The target was an SsgA family sporulation/cell division regulator from Streptomyces.

Target sequence (residues cited without a prefix): MPTHSALADVYMAVAGAGRVPFLAHLFYDSADPYTVQVQFFDRGTALARWHFDRQMLAEGLHRRVGEGDVAFRPHGTADGDEVLMELRDHTAPGLRTAVVGADTATVAEFLEHTYALVPAGTETLDLDGPLQDLLAR

Starting antibody Fv (heavy chain H:, light chain L:, each numbered sequentially): VH: QVQLVQSGAEVKKPGASVKVSCKASGYTFTNYLMNWVRQATGQGLEWMGWIYFKSGRTGYAQKFQGRVTMTRNTSISTAYMELSSLRSEDTAVYYCARGELGPYGVTLAYWGQGTTVTVSS VL: QSVLTQPPSVSAAPGQKVTISCSGSSSDFGSRYVSWYQQLPGTAPKLLIYDNNKRPSGIPDRFSGSKSGTSATLGITGLQTGDEADYYCGTSDKSDKLFLVFGGGTKLTVL

In silico complex, binder last:
Amino acid sequence: MPTHSALADVYMAVAGAGRVPFLAHLFYDSADPYTVQVQFFDRGTALARWHFDRQMLAEGLHRRVGEGDVAFRPHGTADGDEVLMELRDHTAPGLRTAVVGADTATVAEFLEHTYALVPAGTETLDLDGPLQDLLAR
Amino acid sequence: QVQLVQSGAEVKKPGASVKVSCKASGYTFTNYLMNWVRQATGQGLEWMGWIYFKSGRTGYAQKFQGRVTMTRNTSISTAYMELSSLRSEDTAVYYCARGELGPYGVTLAYWGQGTTVTVSS
Amino acid sequence: QSVLTQPPSVSAAPGQKVTISCSGSSSDFGSRYVSWYQQLPGTAPKLLIYDNNKRPSGIPDRFSGSKSGTSATLGITGLQTGDEADYYCGTSDKSDKLFLVFGGGTKLTVL
Repeated sequence: MPTHSALADVYMAVAGAGRVPFLAHLFYDSADPYTVQVQFFDRGTALARWHFDRQMLAEGLHRRVGEGDVAFRPHGTADGDEVLMELRDHTAPGLRTAVVGADTATVAEFLEHTYALVPAGTETLDLDGPLQDLLAR
Repeated sequence: QVQLVQSGAEVKKPGASVKVSCKASGYTFTNYLMNWVRQATGQGLEWMGWIYFKSGRTGYAQKFQGRVTMTRNTSISTAYMELSSLRSEDTAVYYCARGELGPYGVTLAYWGQGTTVTVSS
Repeated sequence: QSVLTQPPSVSAAPGQKVTISCSGSSSDFGSRYVSWYQQLPGTAPKLLIYDNNKRPSGIPDRFSGSKSGTSATLGITGLQTGDEADYYCGTSDKSDKLFLVFGGGTKLTVL
């Protein structure tokens, strides 16, 4: 199944330290067409891996979307436009939240490649192979 | 179409430094990790570290922390690996290699031709 | 700290089949993904197998990979004299996926 990957610099505000840079690996597998995986790295060490709804991330480039553990929104900075990823861990005592900014153009380019692999609205058309073979008579 | 072309062989004395270059062509250079791997004569492959060309961020193997510096010049699509305080044990062929990152880790799909570094008194 | 162990050498006649093993010293080896590299004499390594059993474009299907919970195996069928090379397994660290580890290498001799 075709896949697409991209690397991105991302930034997280840390109290007393300013904007701390991390590396993110954006990954899309057409076998799981609704989902974008994002793995964060601190100096090469893998951190939590997140699974985002592709359409929600795409909408988040232009307006605030999401609830619960994951939300996205556009944000302008002096250095250019970012998409903010608001990530919440509800499983620990007390709410933990991270806000991670990524360059909008980088995320948009990644998504553009994923939509070239599986266009929006076609994610549900891939029926079982045997059923499709039967219907192609 | 992806090509990695490295600088020529080097002969160095103990205590000196060496800087090897790796020029990339045939793809967008800034969006990939460039890895460095060395191989002493008659021995196996030893991973040294990576550099992300877009930002210049690096990650080094513990063995080389403090002696290795990886840099790049994005305008000429070139990565560099510098190893300082050379010893005879650093005599090896040094390779650059482009990593393909998947959800399960990195694989090295494209390799430079190698640069022989000889450290002798 | 992972260590990947390979036999130092294997040999077989032209036309035969050979396997090369790779085992990890850590308890999490079973959850890792293994790659295989071929290094012909005097050349740079070349990727043969990734993600345990996948072949890059241009690698003939007589090269195969498999992995159990205790070891990974590179299989080569229809051996040719041009297959005489060093073969390395490699993996990423589970926690440091951008960091690589190689096995010690296996010299294949075709007699």

Every structure and binding effect described here was predicted by computation, not measured.

## Mutant 1: CDR-H2 and CDR-L3

The predicted effect of H:S55Y, L:S95T, L:L98I and L:F99Y on affinity was severely detrimental. In the starting design, H:S55 hydrogen-bonded to D9, L:S95 paired backbones with A46, L:L98 packed against F41 and G44, and L:F99 grazed R43. A bulky tyrosine may not have fitted beside D9, but the mutant gave no reliable pose to check.

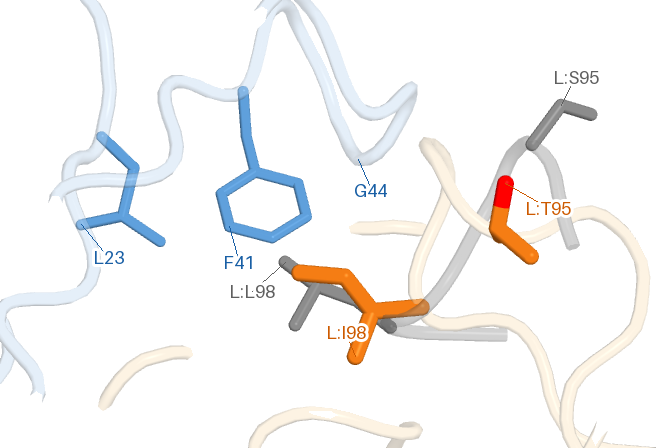
L:L98I and L:S95T overlaid on the earlier pose near L23, F41 and G44, with old side chains gray, new ones orange and target residues blue. In every panel, a dashed line is a polar contact in that particular model; the text goes by what most predictions agree on, which may be fewer bonds.

## Mutant 2: three loops

With H:S55D, H:G102S, H:P103A and L:S95I, modelled target engagement fell far below that of the starting design, still the current lead. The mutant could not be placed with confidence. Aspartate at H:55 may have repelled D9, while alanine removed the rigid ring of H:P103, which had rested on F27 and bonded to R49 through its backbone.

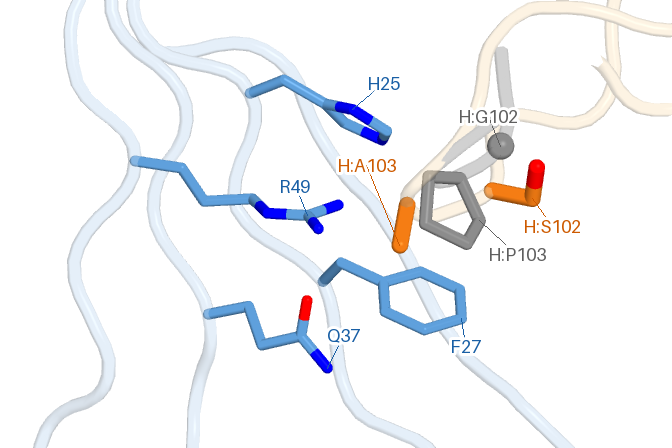
H:P103A and H:G102S with target residues H25, F27, Q37 and R49.

## Mutant 3: CDR-H1 and CDR-H2

In the H:L33Y, H:K54N and H:R57I mutant, the binder's predicted hold was much weaker. The original residues had packed on L7, hydrogen-bonded to the helix residue T106, and lain against P21 and F22, respectively. With all three altered and no trustworthy pose, the cause remained open.

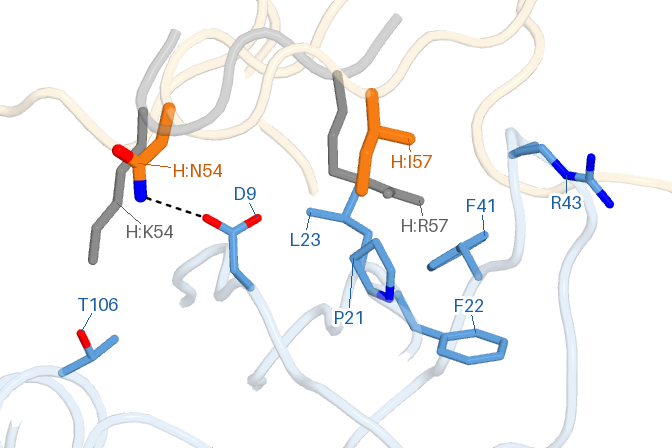
H:R57I and H:K54N with target residues including P21, F22 and T106.

## Mutant 4: four loops

The H:L33R, H:S55R, H:P103G and L:D96I mutant, modelled with the target, seemed a far weaker binder. No dependable pose emerged. Arginine at H:33 would bring charge to the hydrophobic L7, and glycine could loosen CDR-H3 where proline had met F27. The residues contacting D9 and T45 changed too, so blame could not be assigned.

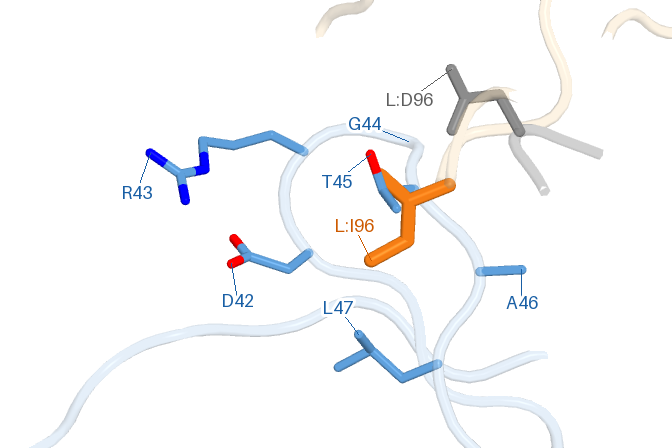
L:D96I overlaid on the earlier pose beside target residues D42 to L47.

## Mutant 5: CDR-H2 and CDR-H3

For H:Y52F, H:R57M and H:T107S, binding was predicted to improve, and this mutant became the current lead. H:F52 gave up the tyrosine's hydrogen bond to the L7 backbone but kept its packing on L7, D9 and L23 and added A8. H:M57 lay against P21 and L23, where arginine had met P21 and F22. H:107 made no lasting contact either way. Less polar side chains plausibly suited this largely hydrophobic strand surface, though no substitution was isolated.

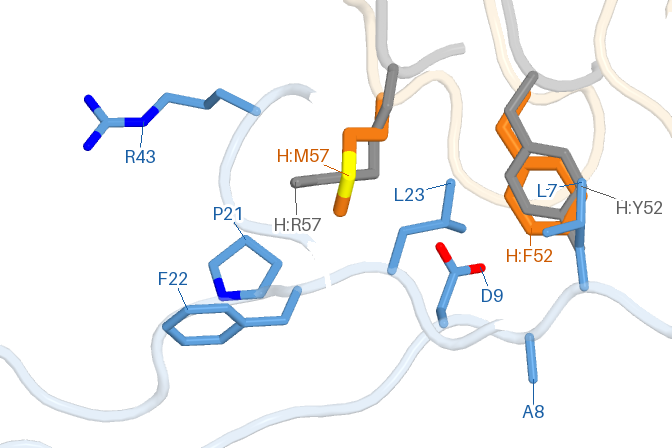
H:Y52F and H:R57M beside target residues L7 to D9 and P21 to L23.

## Mutant 6: two reversions and CDR-L3

H:F52Y, H:M57R, L:K97P and L:F99A together appeared detrimental to predicted binding. Tyrosine regained its bond to the L7 backbone but lost A8, and arginine only brushed the surface that methionine had covered. L:P97 packed on F41 and A46 and removed a positive charge near R49, yet both L:98 and L:99 lost their packing on G44. Either loop could have been responsible.

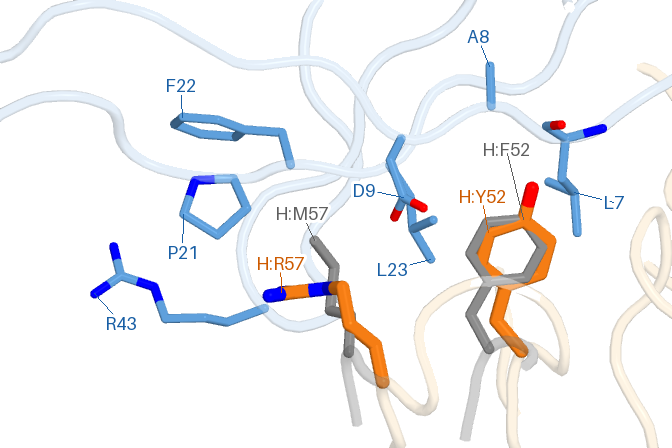
H:F52Y and H:M57R with target residues including L7, A8, P21 and L23.

## Mutant 7: CDR-H2, CDR-H3 and CDR-L3

The expected effect of H:F52Y, H:K54H, H:G102A and L:L98I on affinity was unfavorable. H:Y52 hydrogen-bonded to the backbone of L7 and A8, while H:H54 exchanged lysine's bond to T106 for one to D9. H:102 still only grazed H25, and L:I98 kept F41 while pairing backbones with G44. Losing T106 may have mattered; the added hydrogen bonds brought no net benefit.

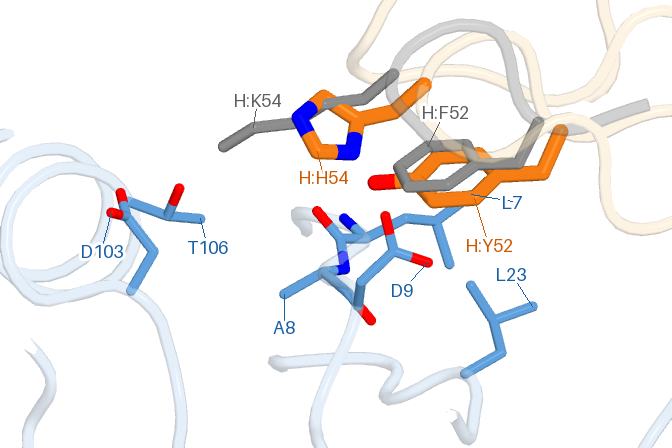
H:F52Y and H:K54H with target residues including L7, A8, D9 and T106.

## Mutant 8: CDR-H3 and CDR-L1

With H:G99A, H:A109D, L:G30A and L:Y33D, computed target engagement improved, and all four were carried into the current lead. None of these positions touched the target consistently before or after, so contacts did not explain the gain. Replacing glycines may have steadied the loops.

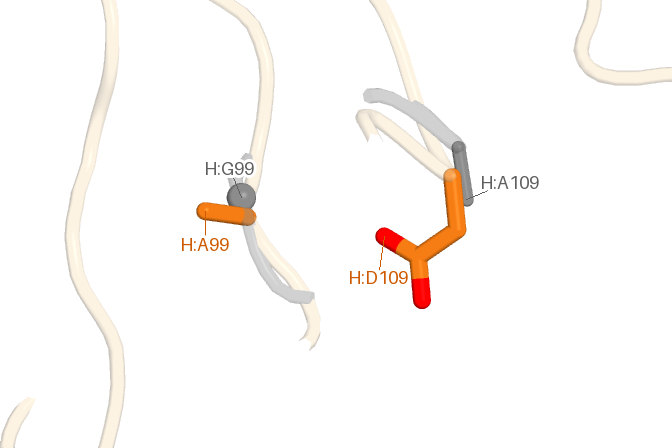
H:G99A and H:A109D, with no target residue near enough to draw.

## Mutant 9: H:57, H:99, L:96 and L:97

In the H:M57K, H:A99S, L:D96E and L:K97R mutant, the modelled hold on the target was weaker. H:K57 packed only on L23, whereas the current lead's methionine covered P21 and F22. L:E96 traded aspartate's backbone pairing with A46 for hydrogen bonds to T45. L:R97 gained contacts with G44 and A46 but brought positive charge close to R49. Poorly placed charges may have outweighed the gains, which included H:W50 packing on L23 and R43.

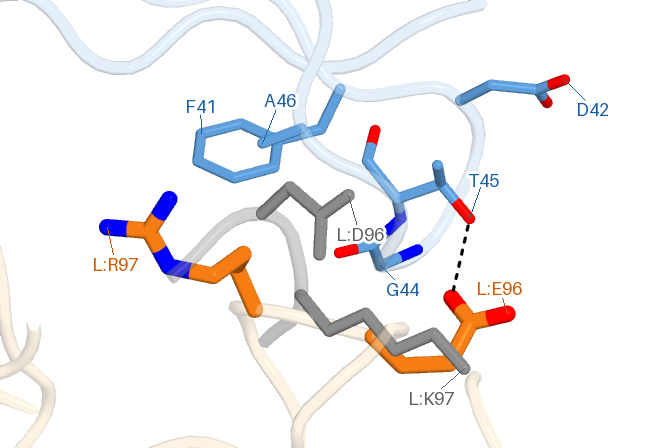
L:D96E and L:K97R near target residues G44, T45 and A46, with the old binder overlaid on the new pose.

## Mutant 10: H:55, H:101, L:96 and L:98

The H:S55A, H:L101I, L:D96S and L:L98R mutant seemed a weaker binder in the modelled complex. H:A55 still touched D9 but had no hydroxyl to bond with it. H:I101 kept its packing on L7 and H25, while its backbone bond moved from S5 to H25. L:S96 let go of A46, and L:R98 lost F41 and scarcely reached G44. The losses at D9 and along CDR-L3 seemed the likelier causes.

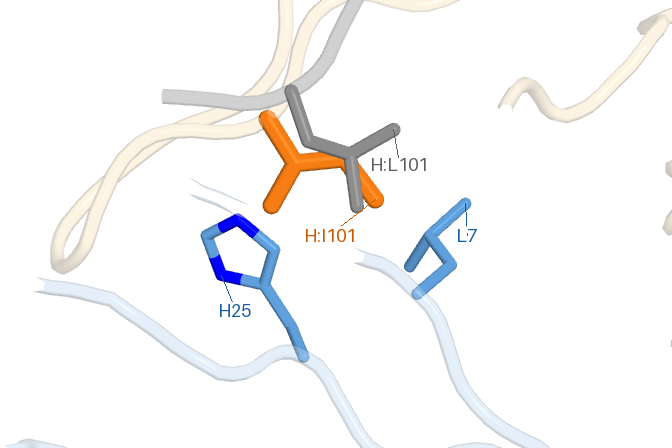
H:L101I beside target residues L7 and H25.

## Mutant 11: H:55, H:57, H:101 and L:96

For H:S55T, H:M57F, H:L101V and L:D96P, binding was predicted to weaken sharply. Without a credible pose, any explanation was tentative. Proline, which lacks an amide hydrogen, could have disrupted backbone pairing with A46, and the shorter valine might have fallen short of L7 and H25.

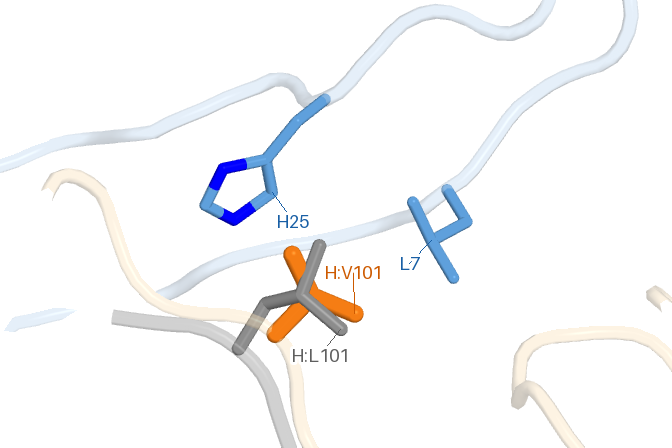
H:L101V overlaid on the earlier pose beside target residues L7 and H25.

## Mutant 12: H:52 and the light chain

H:F52Y, L:A30G, L:D96E and L:F99H appeared roughly neutral for predicted binding and were not kept. Tyrosine again exchanged A8 packing for a bond to the L7 backbone. L:E96 left A46 to bond with T45, while L:K97 engaged G44 and A46. L:H99 made no stable contact, and H:L101 lost L7. Unless opposing effects cancelled, neither H:F52 nor L:A30 was essential.

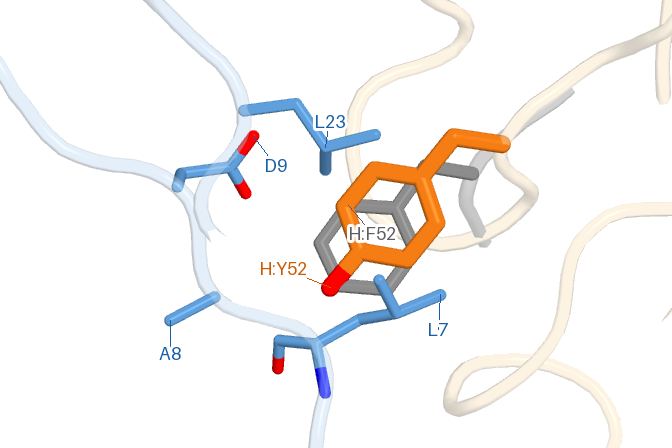
H:F52Y with target residues L7, A8, D9 and L23.

## Mutant 13: L:99 alone

The predicted effect of L:F99G on affinity was beneficial, and this mutant became the current lead. Phenylalanine had only skimmed the loop residues R43 and G44, and glycine made no persistent contact. Elsewhere, H:W50 gained packing on L23 and R43 and H:M57 gained L23, although H:L101 lost L7. Removing a bulky, little-used ring may have let CDR-H2 settle closer. Alanine here had accompanied a decline in mutant 6, but alongside three other substitutions.

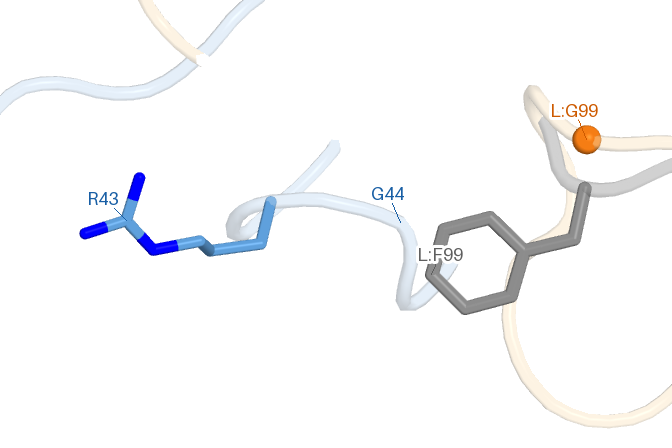
L:F99G beside target residues R43 and G44.

## Mutant 14: H:100, L:32 and L:56

With H:E100N, L:R32T and L:P56A, modelled engagement was comparable to that of the current lead, which was retained. H:100 lost a marginal contact with S5, and both light-chain positions stayed clear of the target. New contacts from H:M57 to R43 and from the H:L101 backbone to H25 brought no evident advantage.

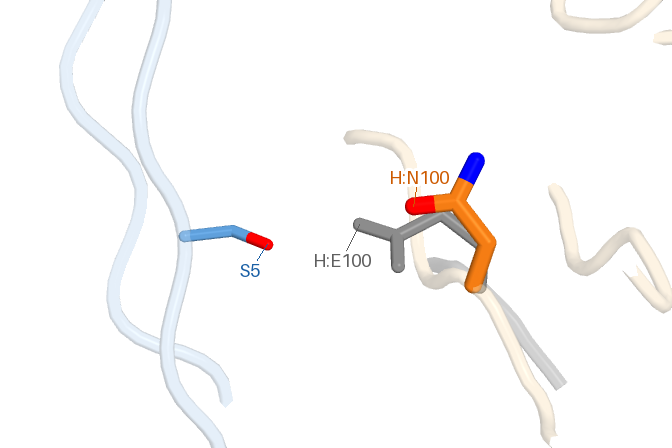
H:E100N beside target residue S5.

## Mutant 15: L:32 alone

In the L:R32T mutant, the predicted hold was essentially unchanged, and the substitution was not kept. Neither side chain at this CDR-L1 position engaged the target steadily, suggesting that the charge mattered little.

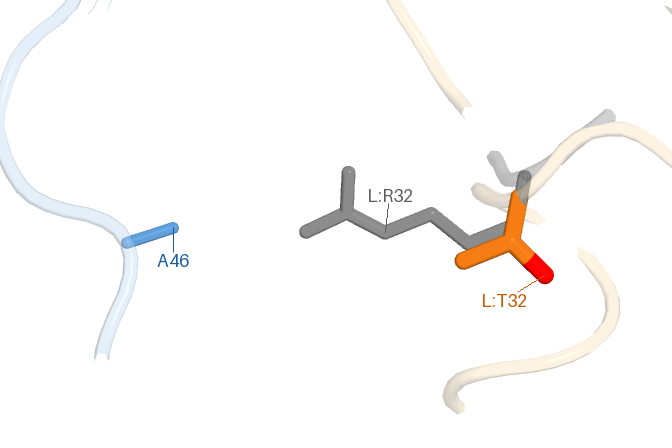
L:R32T with target residue A46.

## Mutant 16: L:96 alone

The L:D96Q mutant, modelled in complex, seemed a weaker binder. Aspartate had packed against G44, whereas glutamine found no stable partner. L:K97 and L:L98 gained packing on G44, the backbone bond to it shifted from L:K97 to L:L98, and H:W50 lost L23 and R43. Since glutamate had been tolerated in mutant 12, though not in mutant 9's combination, the lost charge may have mattered more than the added length.

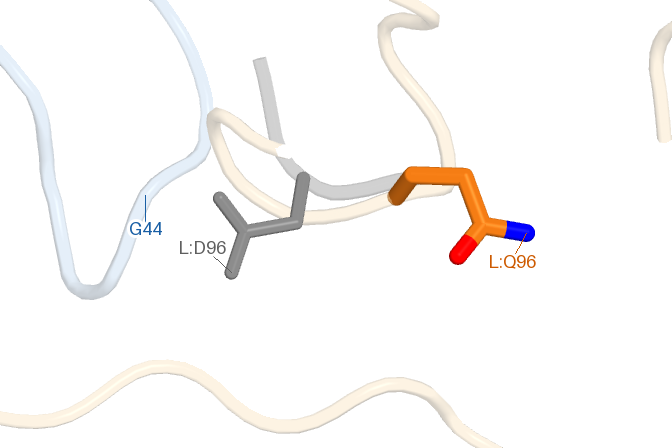
L:D96Q beside target residue G44.

## The final design

Mutant 13 was the best overall, with a confidently modelled interface and far better predicted binding than the start. It carried H:Y52F, H:R57M, H:G99A, H:T107S, H:A109D, L:G30A, L:Y33D and L:F99G.

Final sequence: VH: QVQLVQSGAEVKKPGASVKVSCKASGYTFTNYLMNWVRQATGQGLEWMGWIFFKSGMTGYAQKFQGRVTMTRNTSISTAYMELSSLRSEDTAVYYCARAELGPYGVSLDYWGQGTTVTVSS VL: QSVLTQPPSVSAAPGQKVTISCSGSSSDFASRDVSWYQQLPGTAPKLLIYDNNKRPSGIPDRFSGSKSGTSATLGITGLQTGDEADYYCGTSDKSDKLGLVFGGGTKLTVL

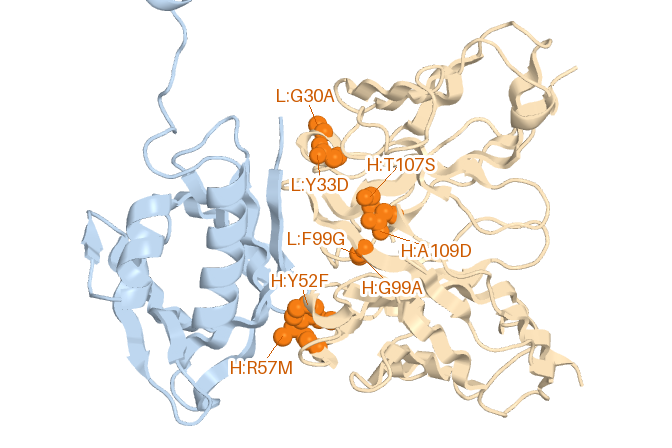
The final complex, with the target pale blue, the binder pale orange and side chains that differ from the start as orange spheres.

## What the predictions favored

The predictions favored hydrophobic side chains against the target's strands: H:L33 on L7, H:W50 on L23, an aromatic ring at H:52 over L7, D9 and L23, and methionine at H:57 across P21 to L23. H:L101 covered H25, H:P103 met F27 and R49, H:Y104 lay against R49, and L:L98 rested on F41.

The favored polar residues were serine at H:55 for D9, lysine at H:54 for T106, and aspartate at L:96 beside G44, with L:K97 bonding to the G44 backbone. Glycine was preferred to phenylalanine at L:99.

The clearest substitution to avoid was L:D96Q. Every mutant that replaced H:L33, H:K54, H:S55, H:L101, H:P103, L:K97 or L:L98, or returned a positive charge to H:57, was also predicted to bind worse, although those substitutions were only tested in combination.